# A helical minibinder on NAD(P)H dehydrogenase subunit J

The surface covered by the binder was a largely hydrophobic stretch of strands, helices and loops, interrupted by acidic side chains. It belonged to NAD(P)H dehydrogenase subunit J from a Syntrophomonadaceae bacterium, possibly a single domain of that protein. All structures and outcomes here were computed by a predictive model, and no binding was measured.

Target: MDNNLMSAELVSRLTSRYFTLNVLPDNWLTKVQVEENELIYLIEELRDDPEYNFEILLDITAVDYQDHYMVFYNLFSIKNSHQIMVKCRIEHENPSIITISDLYPAAEVMECEVYDLMGIEFLSHPNLRRILLPEDFEGHPLRKDFKV

Starting binder: GKEERYKLIKKANAFKLAQIRKQGKILKENGIKPEHVLKIVELSLKFFESVAKSLGAFDEDDEKAMKAIVEEFQ

Predicted starting complex, target first:
Amino acid sequence: MDNNLMSAELVSRLTSRYFTLNVLPDNWLTKVQVEENELIYLIEELRDDPEYNFEILLDITAVDYQDHYMVFYNLFSIKNSHQIMVKCRIEHENPSIITISDLYPAAEVMECEVYDLMGIEFLSHPNLRRILLPEDFEGHPLRKDFKV
Amino acid sequence: GKEERYKLIKKANAFKLAQIRKQGKILKENGIKPEHVLKIVELSLKFFESVAKSLGAFDEDDEKAMKAIVEEFQ
């Protein structure tokens, strides 16, 4: 399956339900961006509504754009054979975002990886910790301002 | 400097690849159909490759490891 786009109708329903949600153009992957205050509700609906039915969290990653961070959530539905990328912008100063580990157990380790390398705090995470770098390592090496 | 950052990114690459492989094994053990497990693994590897390339840290060792993971789930 080379194309896992969500149907235009299902995408349109998201835009009517989430005030901060924007659909980003892409011919091969449904991409949306949402503000922090709606993120957890969007992810929960994507998981729980059988027309969306996103059982699989493929990845959580982050990019440092110097004036903000962008966090990416890549989700796949086995049942419905569709995929979505959810992007969330967060402040660069004291970066934090709510954990999704209550919704996707796989997120627990993925969020630790992002915290370790990028320094984004995942609020309410059950055990946020460094898993790649030593506990006493200073800084977060994937940030653009990281100094050796 | 940049050499130390590159080494840390390579360590992160290896960790991410191991997690993708682990997810595939768990899905298989839980009875997910082989074609779906392979699809999930391939999608995860595609995103891994995109991120690693954007960081300037995707090399032949990463590509070889990705191919080995795909082969494991075929």

The 74-residue binder met the target mainly through helices 1 and 2. Each trial made one mutation in the current lead, the best design up to that point.

## The strands and the acidic pair

The first trial, S44A, changed a helix 2 serine that grazed the target's L58. Predicted binding was reduced, and the model could not place the binder confidently. So faint a contact did not explain the loss.

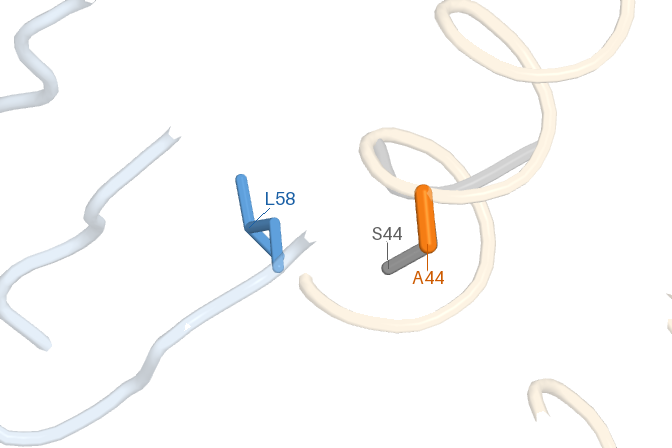
S44A beside target L58, with the old side chain in gray, the new one in orange and target residues in blue. Each close-up shows one of several predicted models, with close polar atoms joined by dashes; only those that persist from model to model count as bonds in the text.

K11Y replaced a helix 1 lysine that lay against target L132 and hydrogen-bonded to its backbone. The ranking was essentially unchanged. Tyrosine only brushed L132, suggesting that the lysine's hydrogen bond was dispensable.

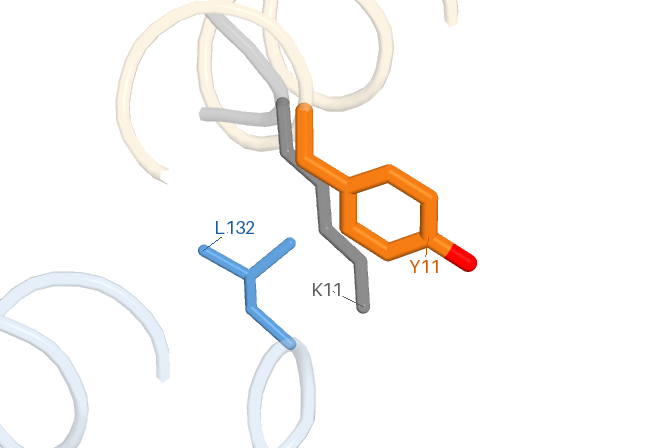
K11Y next to target L132.

Also on helix 1, K16 formed salt bridges with the target's D59 and E113. The mutation K16R ranked worse. Arginine kept both bridges, so the contacts left the result unexplained, although its broad guanidinium group may have fitted less well than lysine's compact amine.

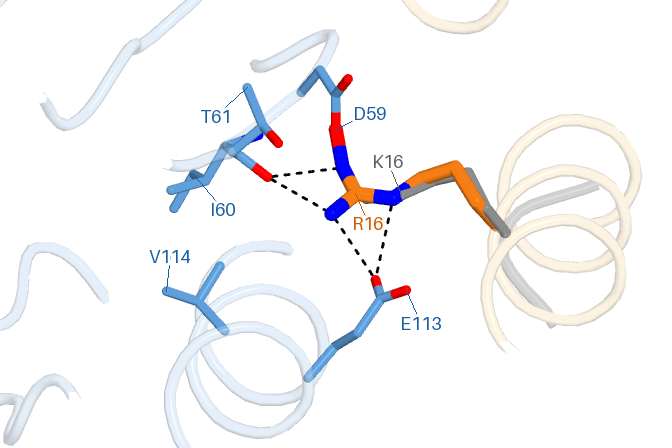
K16R with target D59, E113 and their neighbors.

V51Y enlarged a helix 2 valine that just reached target T61. Predicted binding improved, and the variant became the current lead. Tyrosine packed against T61 and hydrogen-bonded to the backbone of target A62, probably because it combined a long, flat ring with a polar tip.

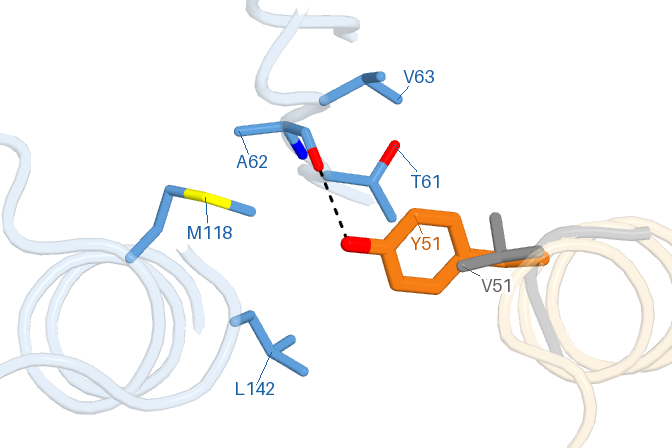
V51Y near target T61, A62 and V63.

## The patch around target F76

The binder's I40, on helix 2, rested on the hydrophobic target residues I56, F76 and I78. With I40A, the design ranked far worse. The pose shifted, bringing A40 against target L132. Binder K16 gained packing on D59, but F15 left V109 and I131, and Q23 lost its hydrogen bond to the backbone of L57. A methyl group was apparently too small to hold helix 2 on its patch.

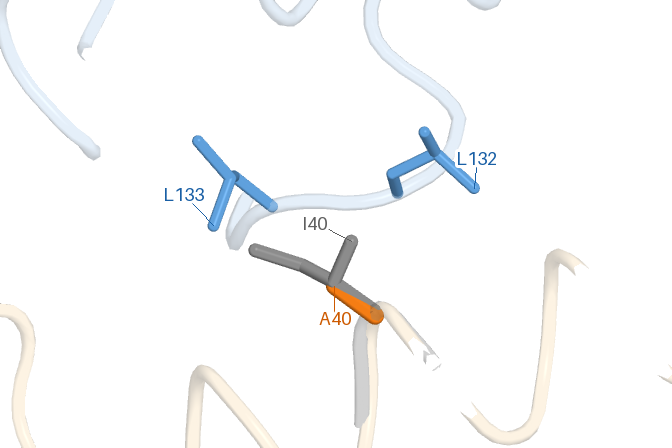
I40A with target L132 and L133, the old binder overlaid on the new pose.

One turn along, L43R put a charge in place of a leucine packed against target L58, F76 and Q83. Predicted binding fell sharply, and no reliable pose emerged. Burying arginine on this mostly nonpolar surface probably cost too much in lost hydration.

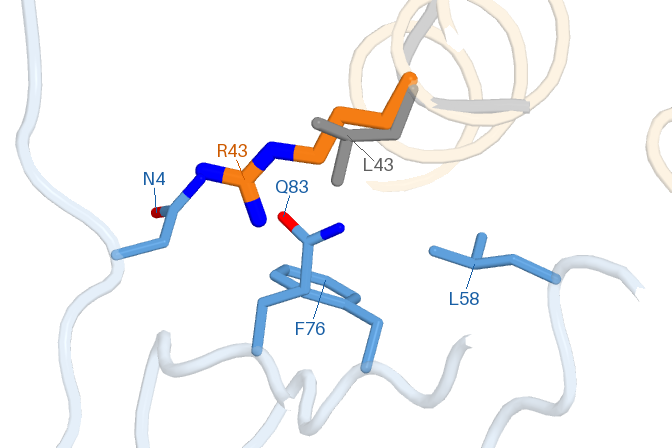
L43R, overlaid on the earlier pose, with target L58, F76 and Q83.

K39P altered a helix 2 lysine that leaned on target F76. This variant ranked worse. Proline made no lasting target contact and, lacking a backbone NH, may also have strained the helix.

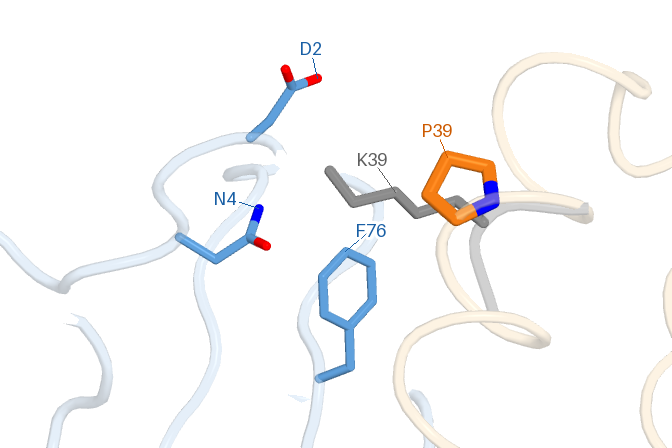
K39P near target N4 and F76.

K39A exchanged the same lysine on F76 for alanine. Again predicted binding was reduced. Alanine suits helices but likewise kept no steady contact, so the likely common cause was loss of the long side chain that reached the target's ring.

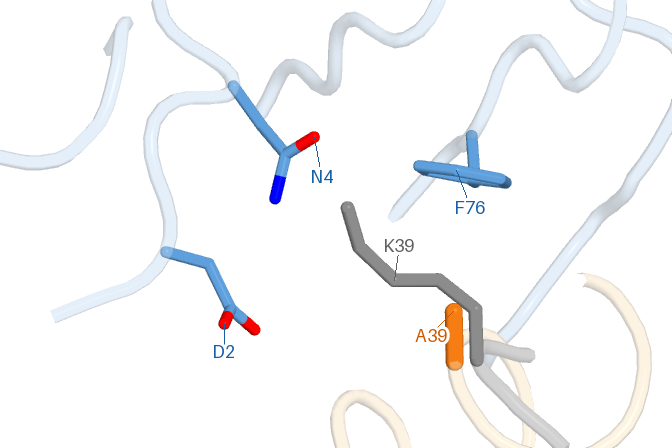
K39A near target N4 and F76.

## From the acidic pair to the binder's tail

K16V removed the binder's charge from between target D59 and E113. It ranked far worse. Both salt bridges vanished, and valine scarcely reached E113. Together with the milder loss for arginine, this suggested that the site needed a positive charge, preferably in lysine's shape.

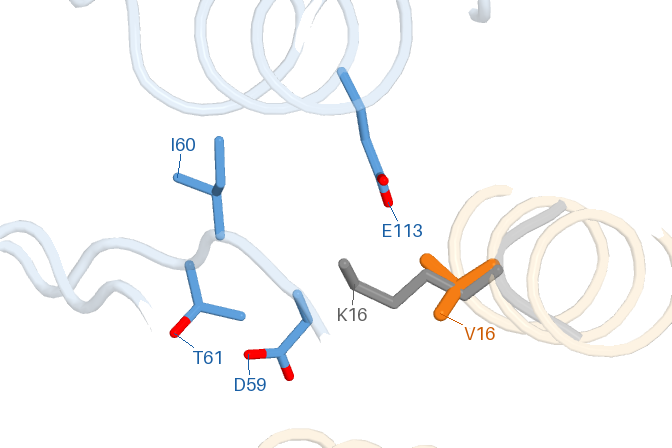
K16V with target D59, I60, T61 and E113.

I40V trimmed one carbon from the isoleucine on target I56, F76 and I78. Predicted binding improved, making this the current lead. Valine retained those partners, and binder L27 on helix 1 now packed on I56 too. The smaller branched group may have let the helices settle closer while still covering the patch, which alanine had not.

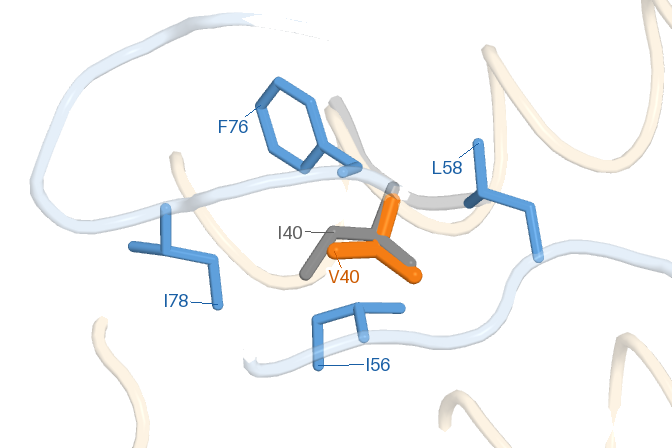
I40V among target I56, L58, F76 and I78.

Q19M changed a helix 1 glutamine in marginal contact with target V109. Predicted binding stayed about the same. Methionine packed on the target's V109 and M110, but the added contact brought no evident benefit, and Q19 was kept.

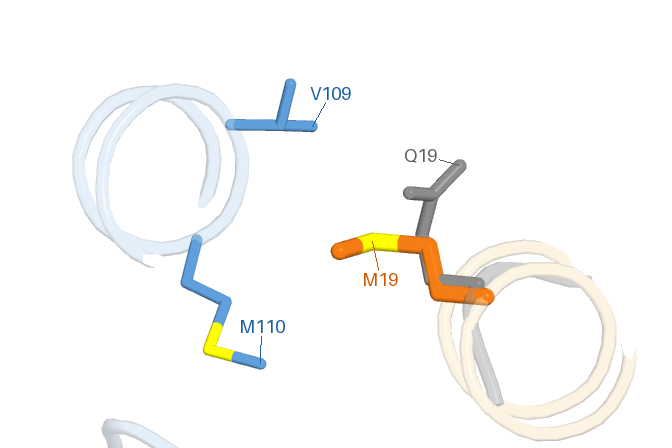
Q19M beside target V109 and M110.

Q74E affected the binder's last residue, which had no persistent target contact. The ranking hardly moved. Glutamate also stayed clear of the target, presumably leaving its charge in solvent.

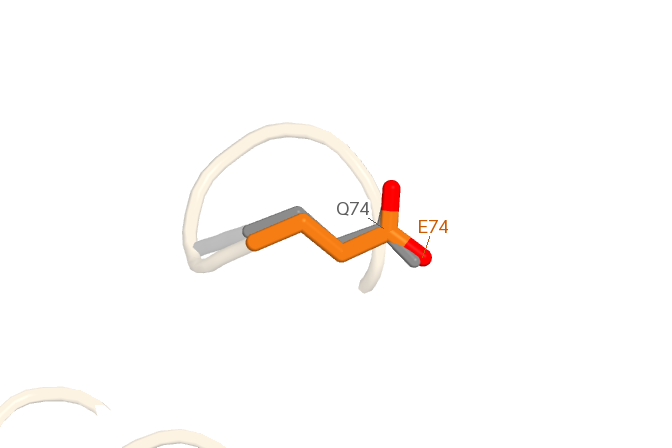
Q74E, with no target residue near enough to draw.

## Helix 2 and the connecting loop

F47Q replaced a helix 2 phenylalanine packed on target L29, L58, N74 and Q83. The design ranked better and became the current lead. Glutamine only skimmed the target's T61, N74 and M85. A flexible amide may have suited this partly polar area better than a bulky ring, though the contacts alone did not account for the gain.

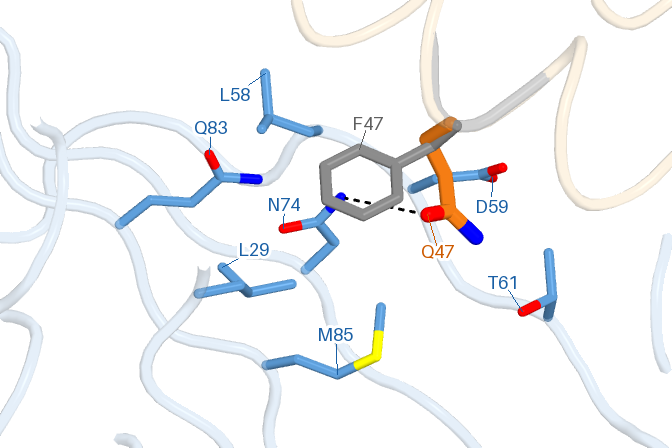
F47Q with target L29, L58, T61, N74, Q83 and M85.

V40K introduced lysine where the binder's valine sat on target I56, F76 and I78. Predicted binding was greatly reduced. The model found no dependable pose, consistent with a compact hydrophobic site unable to accommodate a long, charged side chain.

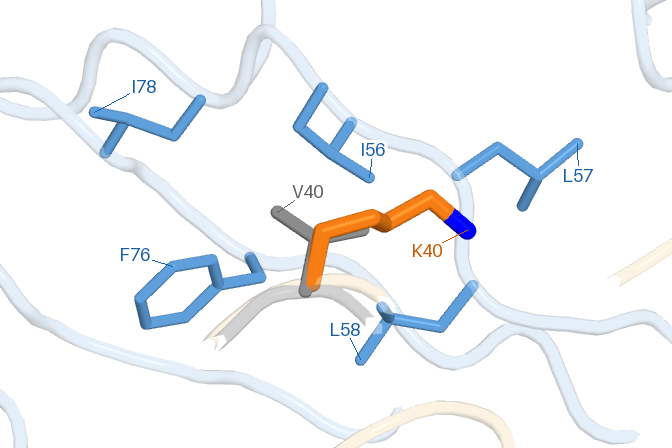
V40K, overlaid on the earlier pose, with target I56, F76 and I78.

In the loop between helices 1 and 2, I32E changed an isoleucine that lightly touched target I78. Predicted binding improved, and the mutation joined the current lead. Glutamate packed against I78, plausibly through its methylene groups while the carboxylate stayed hydrated.

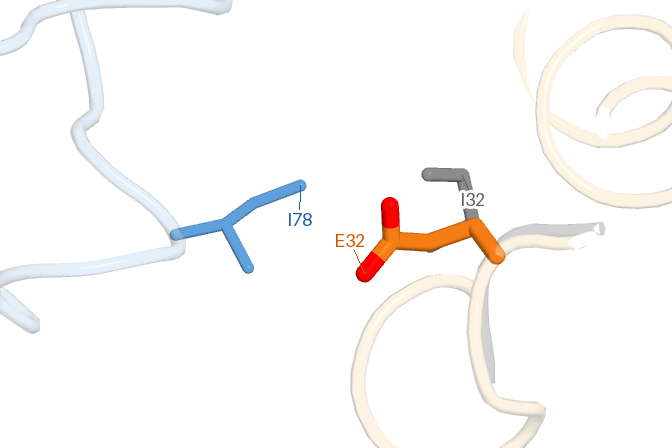
I32E beside target I78.

## The site around target I131 and L132

The binder's F15, on helix 1, lay across target V109, E113, I131 and L132. F15M ranked worse. Methionine held I131 and L132 but lost V109 and E113, although binder K16 gained packing on D59. A narrow chain apparently could not span the site as the ring had.

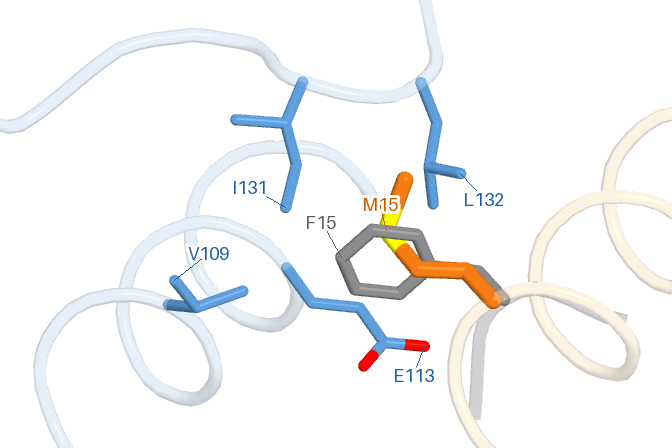
F15M with target V109, E113, I131 and L132.

F15K put a charged chain in place of the same ring. Predicted binding was reduced here too. Lysine packed only on L132 and formed no salt bridge with E113, which instead hydrogen-bonded to binder Q19. Both replacements pointed to a need for broad nonpolar coverage.

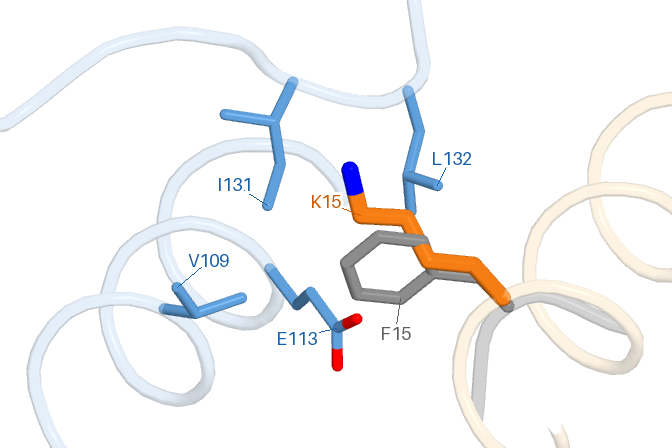
F15K with target V109, E113, I131 and L132.

## The whole interface

The best design overall carried V51Y, I40V, F47Q and I32E. It ranked far better than the start, and its interface was predicted with confidence.

Final binder: GKEERYKLIKKANAFKLAQIRKQGKILKENGEKPEHVLKVVELSLKQFESYAKSLGAFDEDDEKAMKAIVEEFQ

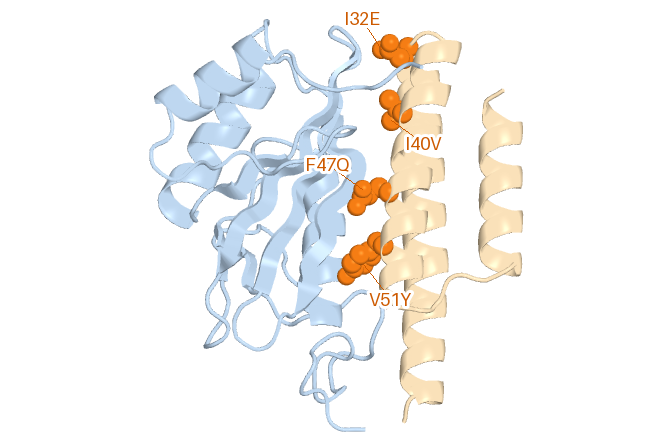
The final complex, with the target pale blue, the binder pale orange and the changed side chains as orange spheres.

On helix 1, the predictions favored an aromatic ring at binder position 15 and lysine at 16, between target D59 and E113. Binder R5 and Q23 also hydrogen-bonded to the target's backbone, while L8, I9 and helix 2's L55 covered the loop from target L133 to L142, though none of these was varied.

On helix 2, they favored a compact branched hydrophobe at 40, leucine at 43 and a long lysine at 39, all gathered around target F76. They also preferred serine at 44, glutamine at 47, which ended up against target D59, and a tyrosine at 51 reaching the backbone of A62. In the loop, glutamate at 32 suited the edge of target I78.

The changes to avoid, by these predictions, were positive charge at binder positions 40 or 43, shrinking 39 or 40 to alanine, proline at 39, and giving up the ring at 15 or the lysine at 16. Extra contact was not enough in itself: methionine at 19 added packing without a predicted gain, whereas glutamine at 47 ranked better with a lighter touch.